# Fitting a minibinder to a gibberellin regulated protein

Let us begin with the surface that the binder covered. It belonged to a gibberellin regulated protein from the flowering plants (Mesangiospermae), and it was made mostly of loops, with a few side chains contributed by helices.

Here is the target sequence: MTYIYFLVSCKYRCSDTQYRNACLEFCNLCCKKCLCVPSGTYGHKEECPCYNNWKTKEGGPKCP

And here is the starting design, a minibinder of 91 residues: NSVEEKAKKARKIIRKINGIPKKIDNAESADDLKAVIKDIAGLMKELRKLMEEVPDDLKKELESLGINLDRAFLDLEVLLMLAESKLDKMQ

Computed backbone of the complex, before any changes:
């Protein structure tokens, strides 16, 4: 049940970008590990420390 | 005047953002993608600075002109993730 809740949350999270399919792939990857999706369509990543702190090797964000 | 100044800055940044997909698609080497990633990082820095200069009231005015700063930043984050995914496949 929690996993499905986060899939729905990613659909909303990614609803405002023109790159929706890619956003969904990365959001789903991140929420699967972190069990958290920040509120809204942008920002609020401090609500989800795991999601917020996941960085690429280049230092950029892994999670939308 | 302040709205117009911020709108000009935003449109310039957004035009550069909208050019990134082609750069990712045309990249043929890891070095090409590293350059694209550096470009994206620079644009994120520029956009973040602009967003700090735009209080919520002005942000709503920009949205009425068709400029959504939050959407632009999310677009950049997704483009960064795409460029980095392509880079990983080359290495």
């Amino acid at each position: 049940m929690t996993y499905i809740y986060f899939l729905v949350s990613c659909k909303y999270r990614c609803s405002d970008t023109q790159y929706r399919n890619a956003c969904l792939e990365f959001c789903n990857l991140c929420c699967k590990k972190c069990l958290c999706v920040p509120s809204g369509t942008y920002g609020h990543k401090e609500e989800c420390p795991c999601y917020n702190n996941w960085k690429t090797k280049e230092g950029g964000p892994k999670c939308p | 005047n302040s709205v117009e100044e911020k709108a000009k800055k935003a449109r310039k940044i957004i035009r550069k953002i909208n050019g990134i997909p082609k750069k990712i698609d045309n990249a043929e080497s890891a070095d090409d993608l590293k350059a694209v990633i550096k470009d994206i990082a620079g644009l994120m820095k520029e956009l973040r600075k602009l967003m700090e200069e735009v209080p919520d009231d002005l942000k709503k005015e920009l949205e009425s002109l068709g400029i959504n700063l939050d959407r632009a930043f999310l677009d950049l984050e997704v483009l960064l993730m795409l460029a980095e995914s392509k880079l990983d496949k080359m290495q």

On the target, picture a loop running from D16 through T17 and Q18 to Y19, followed by a nonpolar helical patch of A22, C23 and F26. Add Y42, the positively charged K45, and the tail from T56 to P64. The binder addressed this surface mainly through its fourth helix.

Every structure and every verdict on binding here came from computation, not from measurement. Each mutant was made from the best design so far, which I will call the parent, and was compared with it.

## 1. D75→N

The first mutant, D75→N, ranked about level with the parent. On the binder's fourth helix, D75 had hydrogen bonded to target T17 and Q18, including the Q18 backbone, and rested against Q18 and Y19. Asparagine did all the same things, which suggested that a short polar side chain mattered more here than a negative charge. The edit was not kept.

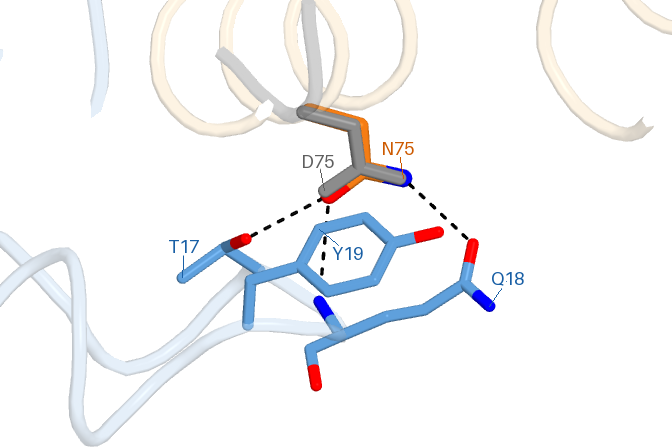
D75→N is shown with the old side chain in gray, the new one in orange, and target T17, Q18 and Y19 in blue. These views use one predicted model apiece and draw its polar contacts as dashes; the discussion ignores those that don't recur across predictions.

## 2. K8→A/V36→I

The pair K8→A/V36→I was predicted to be harmless. These positions sat in the binder's first and second helices, and neither engaged the target consistently before or after the change. With nothing gained, the parent stayed.

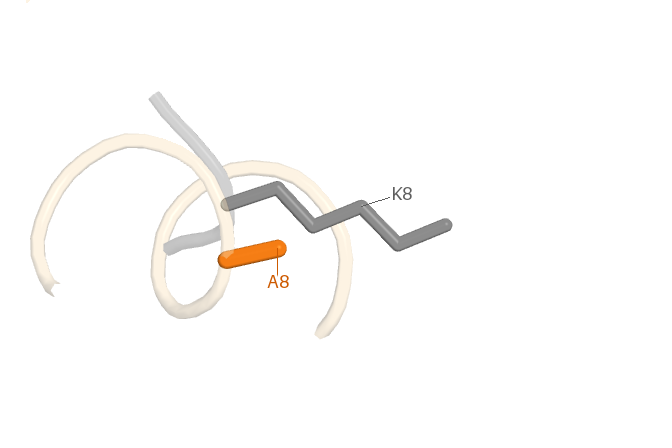
K8→A is shown, with no target residue near enough to draw.

## 3. F73→P/D75→T

With F73→P/D75→T, the design ranked far worse. Binder F73 had leaned on target Y42, and D75 had held the loop at target T17 and Q18, but the mutant could not be placed reliably. Proline lacks the backbone hydrogen that a helix needs, so it may have distorted the fourth helix, although threonine could have shared the blame.

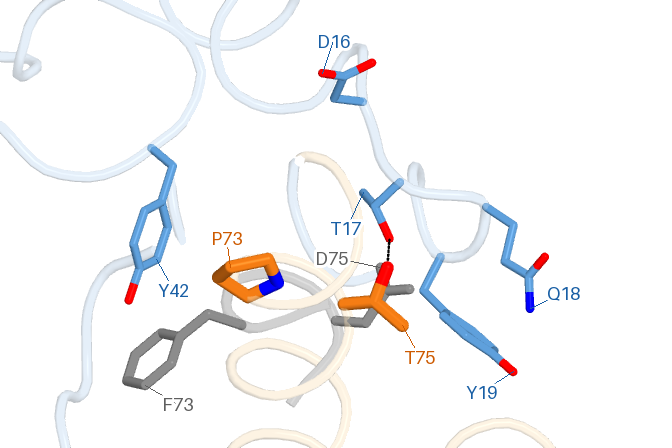
F73→P/D75→T appears with target D16, T17, Q18, Y19 and Y42.

## 4. E77→S/E84→L

Next, E77→S/E84→L was predicted to impair binding. Binder E77 had formed a salt bridge with target K45 and touched P61, whereas the short serine reached neither. At binder position 84, leucine lay against target T56 and G60 but could not make glutamate's hydrogen bond to T56. New contacts elsewhere, including a hydrogen bond from binder Q91 to target E58, apparently did not compensate.

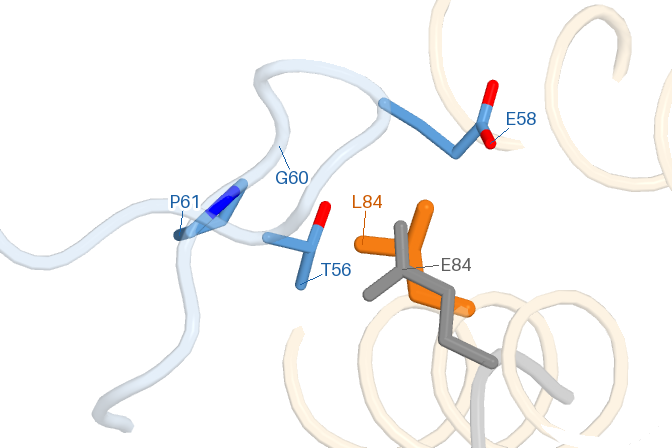
E84→L is drawn beside target T56, E58, G60 and P61.

## 5. M51→D

The single edit M51→D gave a better predicted binder. From the binder's second helix, methionine had touched target Y42, while aspartate made no lasting contact with the target. So a contact disappeared and the design improved, a result the contacts did not explain. This mutant became the parent.

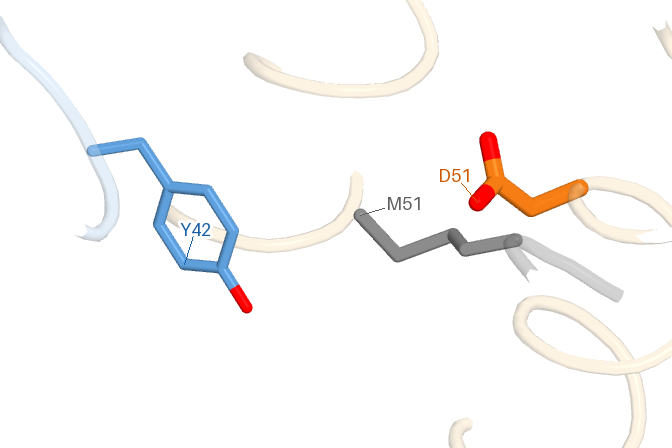
M51→D is shown near target Y42.

## 6. E84→F

On that new parent, E84→F ranked worse. Near the end of the binder's fourth helix, glutamate had touched target T56 and E58 and hydrogen bonded to T56. Phenylalanine lay against target E58, G60 and P61, while binder E77 moved off P61 toward target Y42 and P64. In this setting, the ring's packing may not have repaid the lost hydrogen bond.

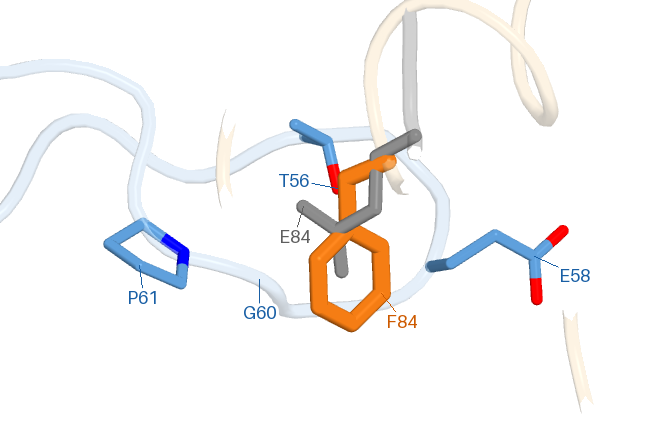
E84→F appears among target T56, E58, G60 and P61.

## 7. E77→Q/L79→D

The combination E77→Q/L79→D was predicted to be very harmful, and no dependable bound arrangement emerged. Glutamine removed the charge that binder E77 had paired with target K45. Aspartate introduced a charge where binder L79 had covered the ring of target Y19. Either change could have been costly, and this mutant did not separate them.

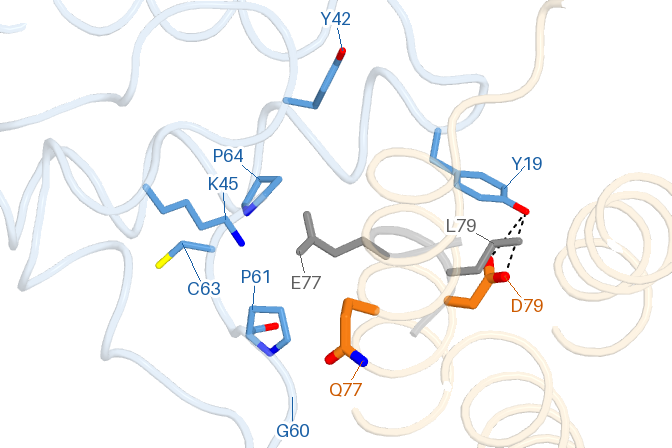
E77→Q/L79→D is shown with target residues including Y19, Y42, K45 and P61.

## 8. D75→I

When D75→I was tried, the modelled interface deteriorated sharply, leaving the binder's position uncertain. Notice the contrast with asparagine. An isoleucine side chain could offer no hydrogen bonds to target T17 and Q18, and its branched shape may also have fitted the loop badly. Because this edit came alone, it pointed directly to binder position 75 as a sensitive site.

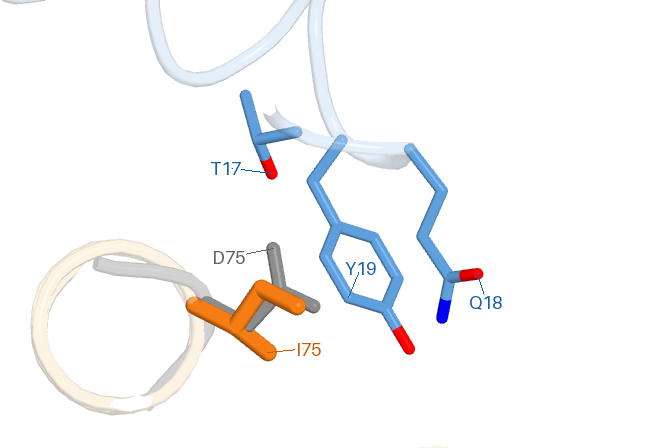
D75→I is drawn with target T17, Q18 and Y19.

## 9. D75→N/E77→L

The mutant D75→N/E77→L was a poorer predicted binder. Binder N75 kept the hydrogen bonds to target T17 and Q18, while L77 touched target P61 and P64 but gave up the salt bridge to K45. Binder N18 also lost its hydrogen bond to target Q18, and binder M81 its contact with P61. Since asparagine alone had been harmless, leucine was the likelier cause.

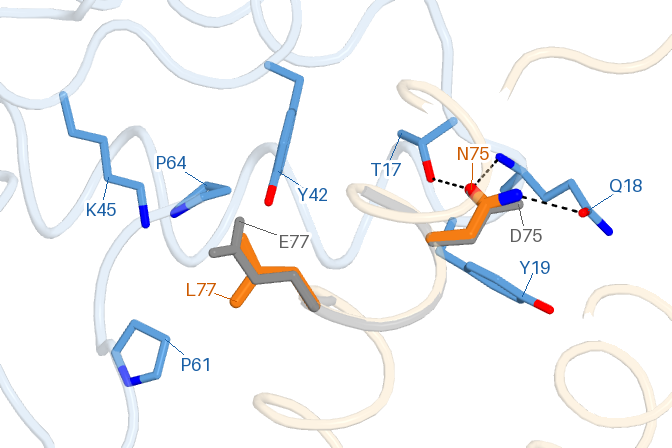
D75→N/E77→L appears with target residues including T17, Q18, K45, P61 and P64.

## 10. M81→G/E84→K

Together, M81→G/E84→K ranked much worse, with no trustworthy model of the complex. Binder M81 had nestled between target F26 and the stretch from P61 to P64. Glycine would have emptied that space and perhaps loosened the helix. Lysine, meanwhile, reversed the charge of the binder residue that had bonded to target T56, so neither edit could be blamed alone.

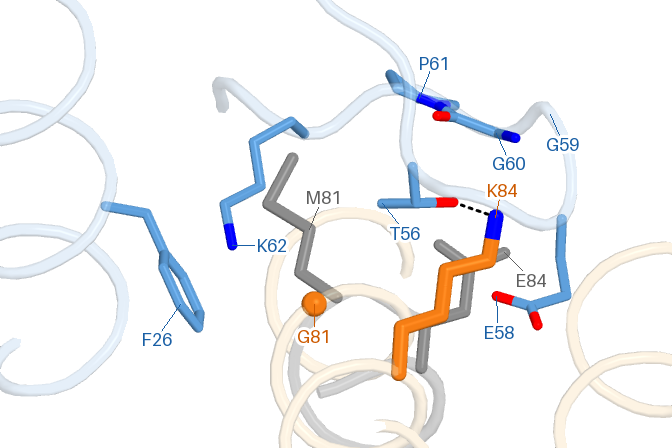
M81→G/E84→K is shown with target residues including F26, T56, E58, P61 and K62.

## 11. E77→M/L80→V

The edits E77→M/L80→V were predicted to impair binding severely. Binder M77 spread across target Y42, K45, P61 and P64, and binder V80 sat against P61, which leucine had only grazed. But the salt bridge was gone, and binder L82 lost touch with target F26. Extra nonpolar contact seemed a poor substitute for the charge pair, though valine, which is less at home in helices, may have added to the cost.

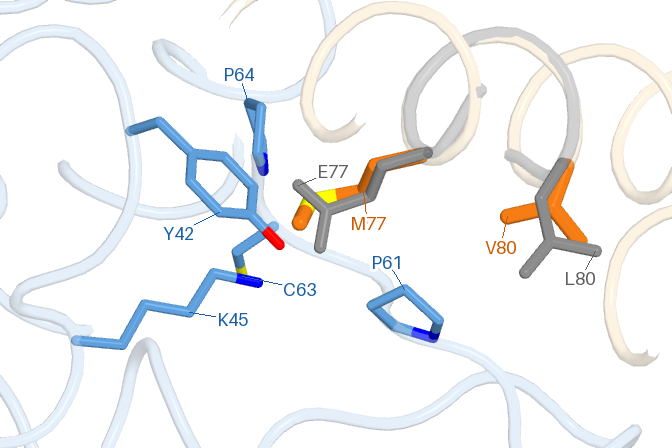
E77→M/L80→V is drawn beside target Y42, K45, P61, C63 and P64.

## 12. E77→W/E84→N

With E77→W/E84→N, the design became a far poorer predicted binder, and its placement on the target was unreliable. Tryptophan could not replace the salt bridge to target K45 and may have been too bulky. Asparagine shortened the side chain that had reached target T56, another possible loss.

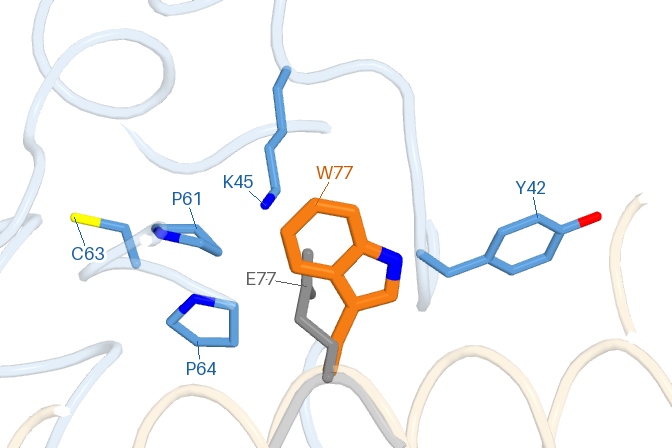
E77→W appears among target Y42, K45, P61, C63 and P64.

## 13. N26→G/V78→F

Then came N26→G/V78→F, which was predicted to be highly harmful and yielded no convincing bound structure. Binder N26, in the first helix, had made no regular target contact, whereas binder V78 had fitted against target Y19, A22 and C23. Crowding by the larger ring was a plausible reason, although glycine might also have weakened the first helix.

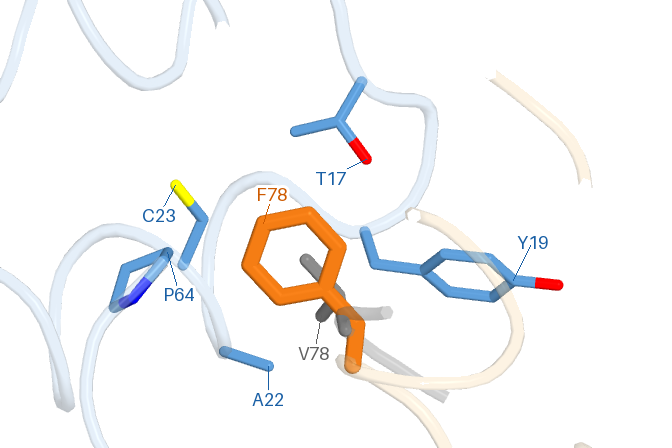
V78→F is shown with target T17, Y19, A22, C23 and P64.

## 14. D75→N

Here D75→N returned, on the parent carrying D51, and again left the ranking essentially unchanged. Asparagine preserved the hydrogen bonds to target T17 and Q18. Those from binder N18 to target Q18 and from binder R71 to the target D16 backbone dropped away at no evident cost. The parent kept its aspartate.

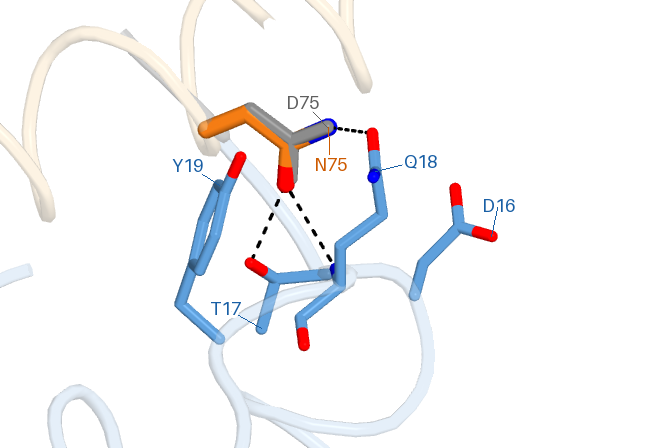
D75→N is drawn beside target D16, T17, Q18 and Y19.

## 15. P21→K/L74→T

The pair P21→K/L74→T was predicted to improve binding. In the binder's first helix, lysine lay against target Y19, as proline had. In the fourth, leucine had touched target T17 and Y42; threonine kept T17 and hydrogen bonded to the backbone of target T41. Binder R71 lost its bond to the target D16 backbone. The gain could have come from the new hydroxyl, from relieving a helix of proline, or both. Both edits were carried forward.

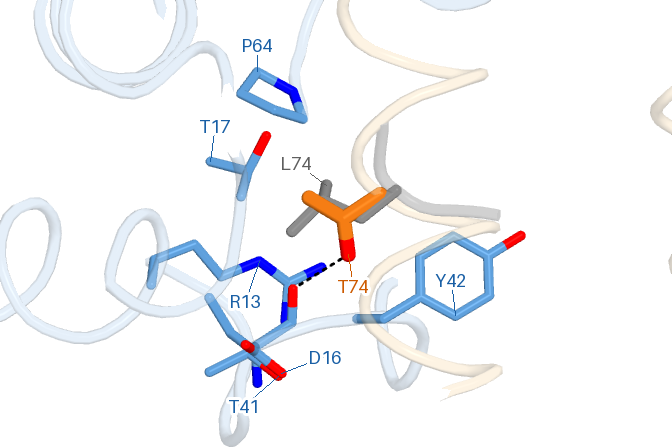
L74→T appears with target R13, D16, T17, T41, Y42 and P64.

## 16. K21→R/L87→A

After K21→R/L87→A, the modelled interface deteriorated. Arginine still rested on target Y19, while alanine, near the binder's end, gave up a glancing contact with target E58. Elsewhere, a salt bridge between binder R71 and target D16 disappeared. That indirect loss may have mattered, but it could not be assigned to either edit.

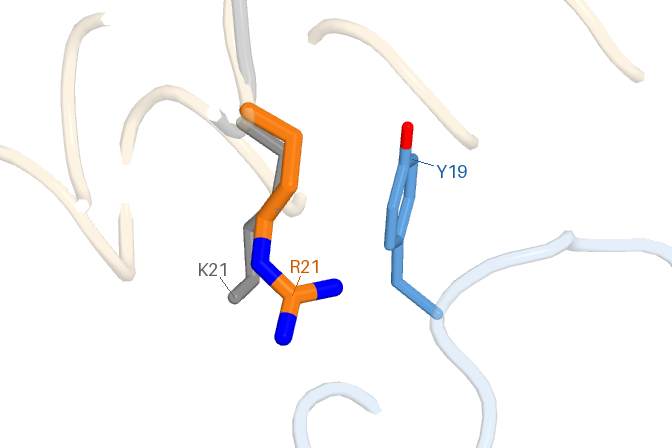
K21→R is shown beside target Y19.

## 17. M81→I/E84→F

The mutant M81→I/E84→F ranked better and became the parent. Isoleucine kept methionine's contacts with target F26 and P61 through P64. Phenylalanine traded the hydrogen bond to target T56 for a place against E58, G60 and P61. Among other shifts, binder D70 gained a hydrogen bond to target Y42, binder N68 lost one to target D16, and binder S85 replaced L82 against target F26.

Recall that E84→F alone had ranked worse while touching the same target residues. Its value therefore seemed to depend on its surroundings, whether I81 or the edits inherited from mutant 15, and isoleucine was never tested by itself.

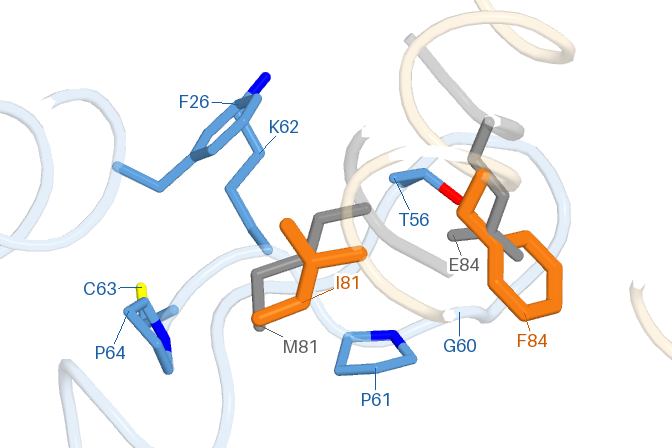
M81→I/E84→F is drawn with target residues including F26, T56, G60, P61 and P64.

## 18. F84→V

On its own, F84→V was predicted to be harmful. Valine touched target T56 and G60 but no longer reached E58 or P61. In this parent, a broad ring probably covered the target's glycine and proline better than a small branched side chain could, and phenylalanine stayed.

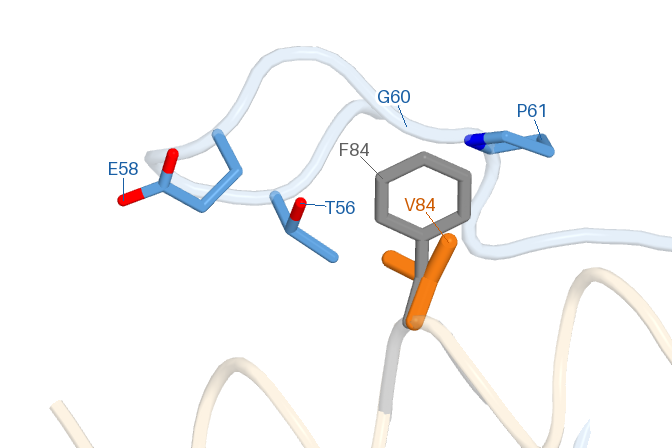
F84→V appears beside target T56, E58, G60 and P61.

## 19. I17→Y/L82→I

The edits I17→Y/L82→I made no appreciable difference to predicted binding. Tyrosine, in the binder's first helix, only brushed target Q18 and Y19, and isoleucine met target A22 as leucine had. Binder D70 let go of target Y42, while binder N68 regained its hydrogen bond to target D16 and binder D88 moved away from the similarly charged target E58. These shifts may have cancelled out, and the parent was retained.

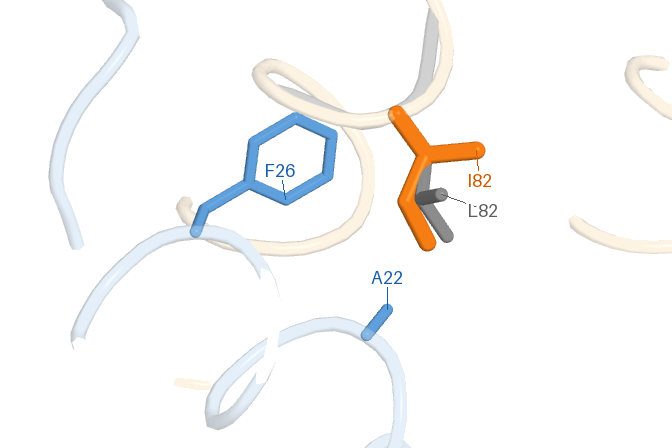
L82→I is shown with target A22 and F26.

## What this target wanted

The best design overall was mutant 17, which carried P21→K/M51→D/L74→T/M81→I/E84→F. It ranked far better than the start, and its interface was predicted with confidence.

Here is its sequence: NSVEEKAKKARKIIRKINGIKKKIDNAESADDLKAVIKDIAGLMKELRKLDEEVPDDLKKELESLGINLDRAFTDLEVLLILAFSKLDKMQ

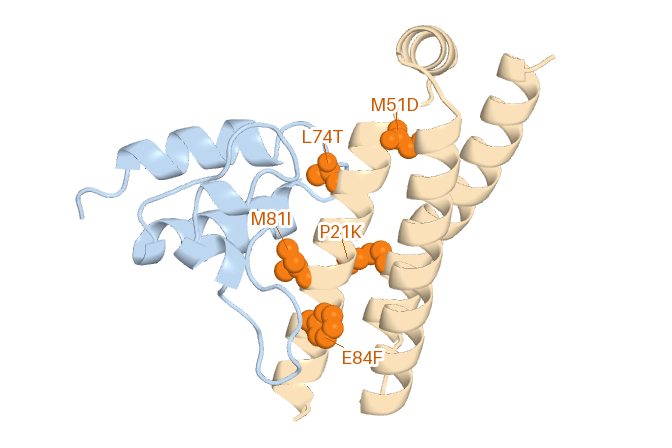
The whole final complex is shown with the target in pale blue, the binder in pale orange, and side chains that differ from the start as orange spheres.

So what should you take away? The predictions favored a helix with nonpolar contacts supported by well-placed polar ones. Binder position 75 needed a short hydrogen bonding side chain, aspartate or asparagine, for target T17 and Q18. Binder position 77 did best as glutamate opposite target K45: every mutant that replaced it ranked worse, although each carried a second edit.

For packing, the predictions favored binder V78 and L79 at target Y19, binder F73 at target Y42, leucine or isoleucine at binder position 82 beside target A22, and methionine or isoleucine at binder position 81 between target F26 and the tail. Binder position 84 depended on context, preferring glutamate to phenylalanine in an earlier parent and phenylalanine to valine in the last. Binder K21 and T74 were predicted to be helpful as a pair, though the bond to target T41 did not persist in the final model, and binder D51 helped without a lasting contact.

The predictions argued most clearly against isoleucine at binder position 75. With the caution owed to paired edits, they also argued against proline within the binding helix, an uncharged residue at 77, a large ring at 78, a negative charge at 79 and glycine at 81.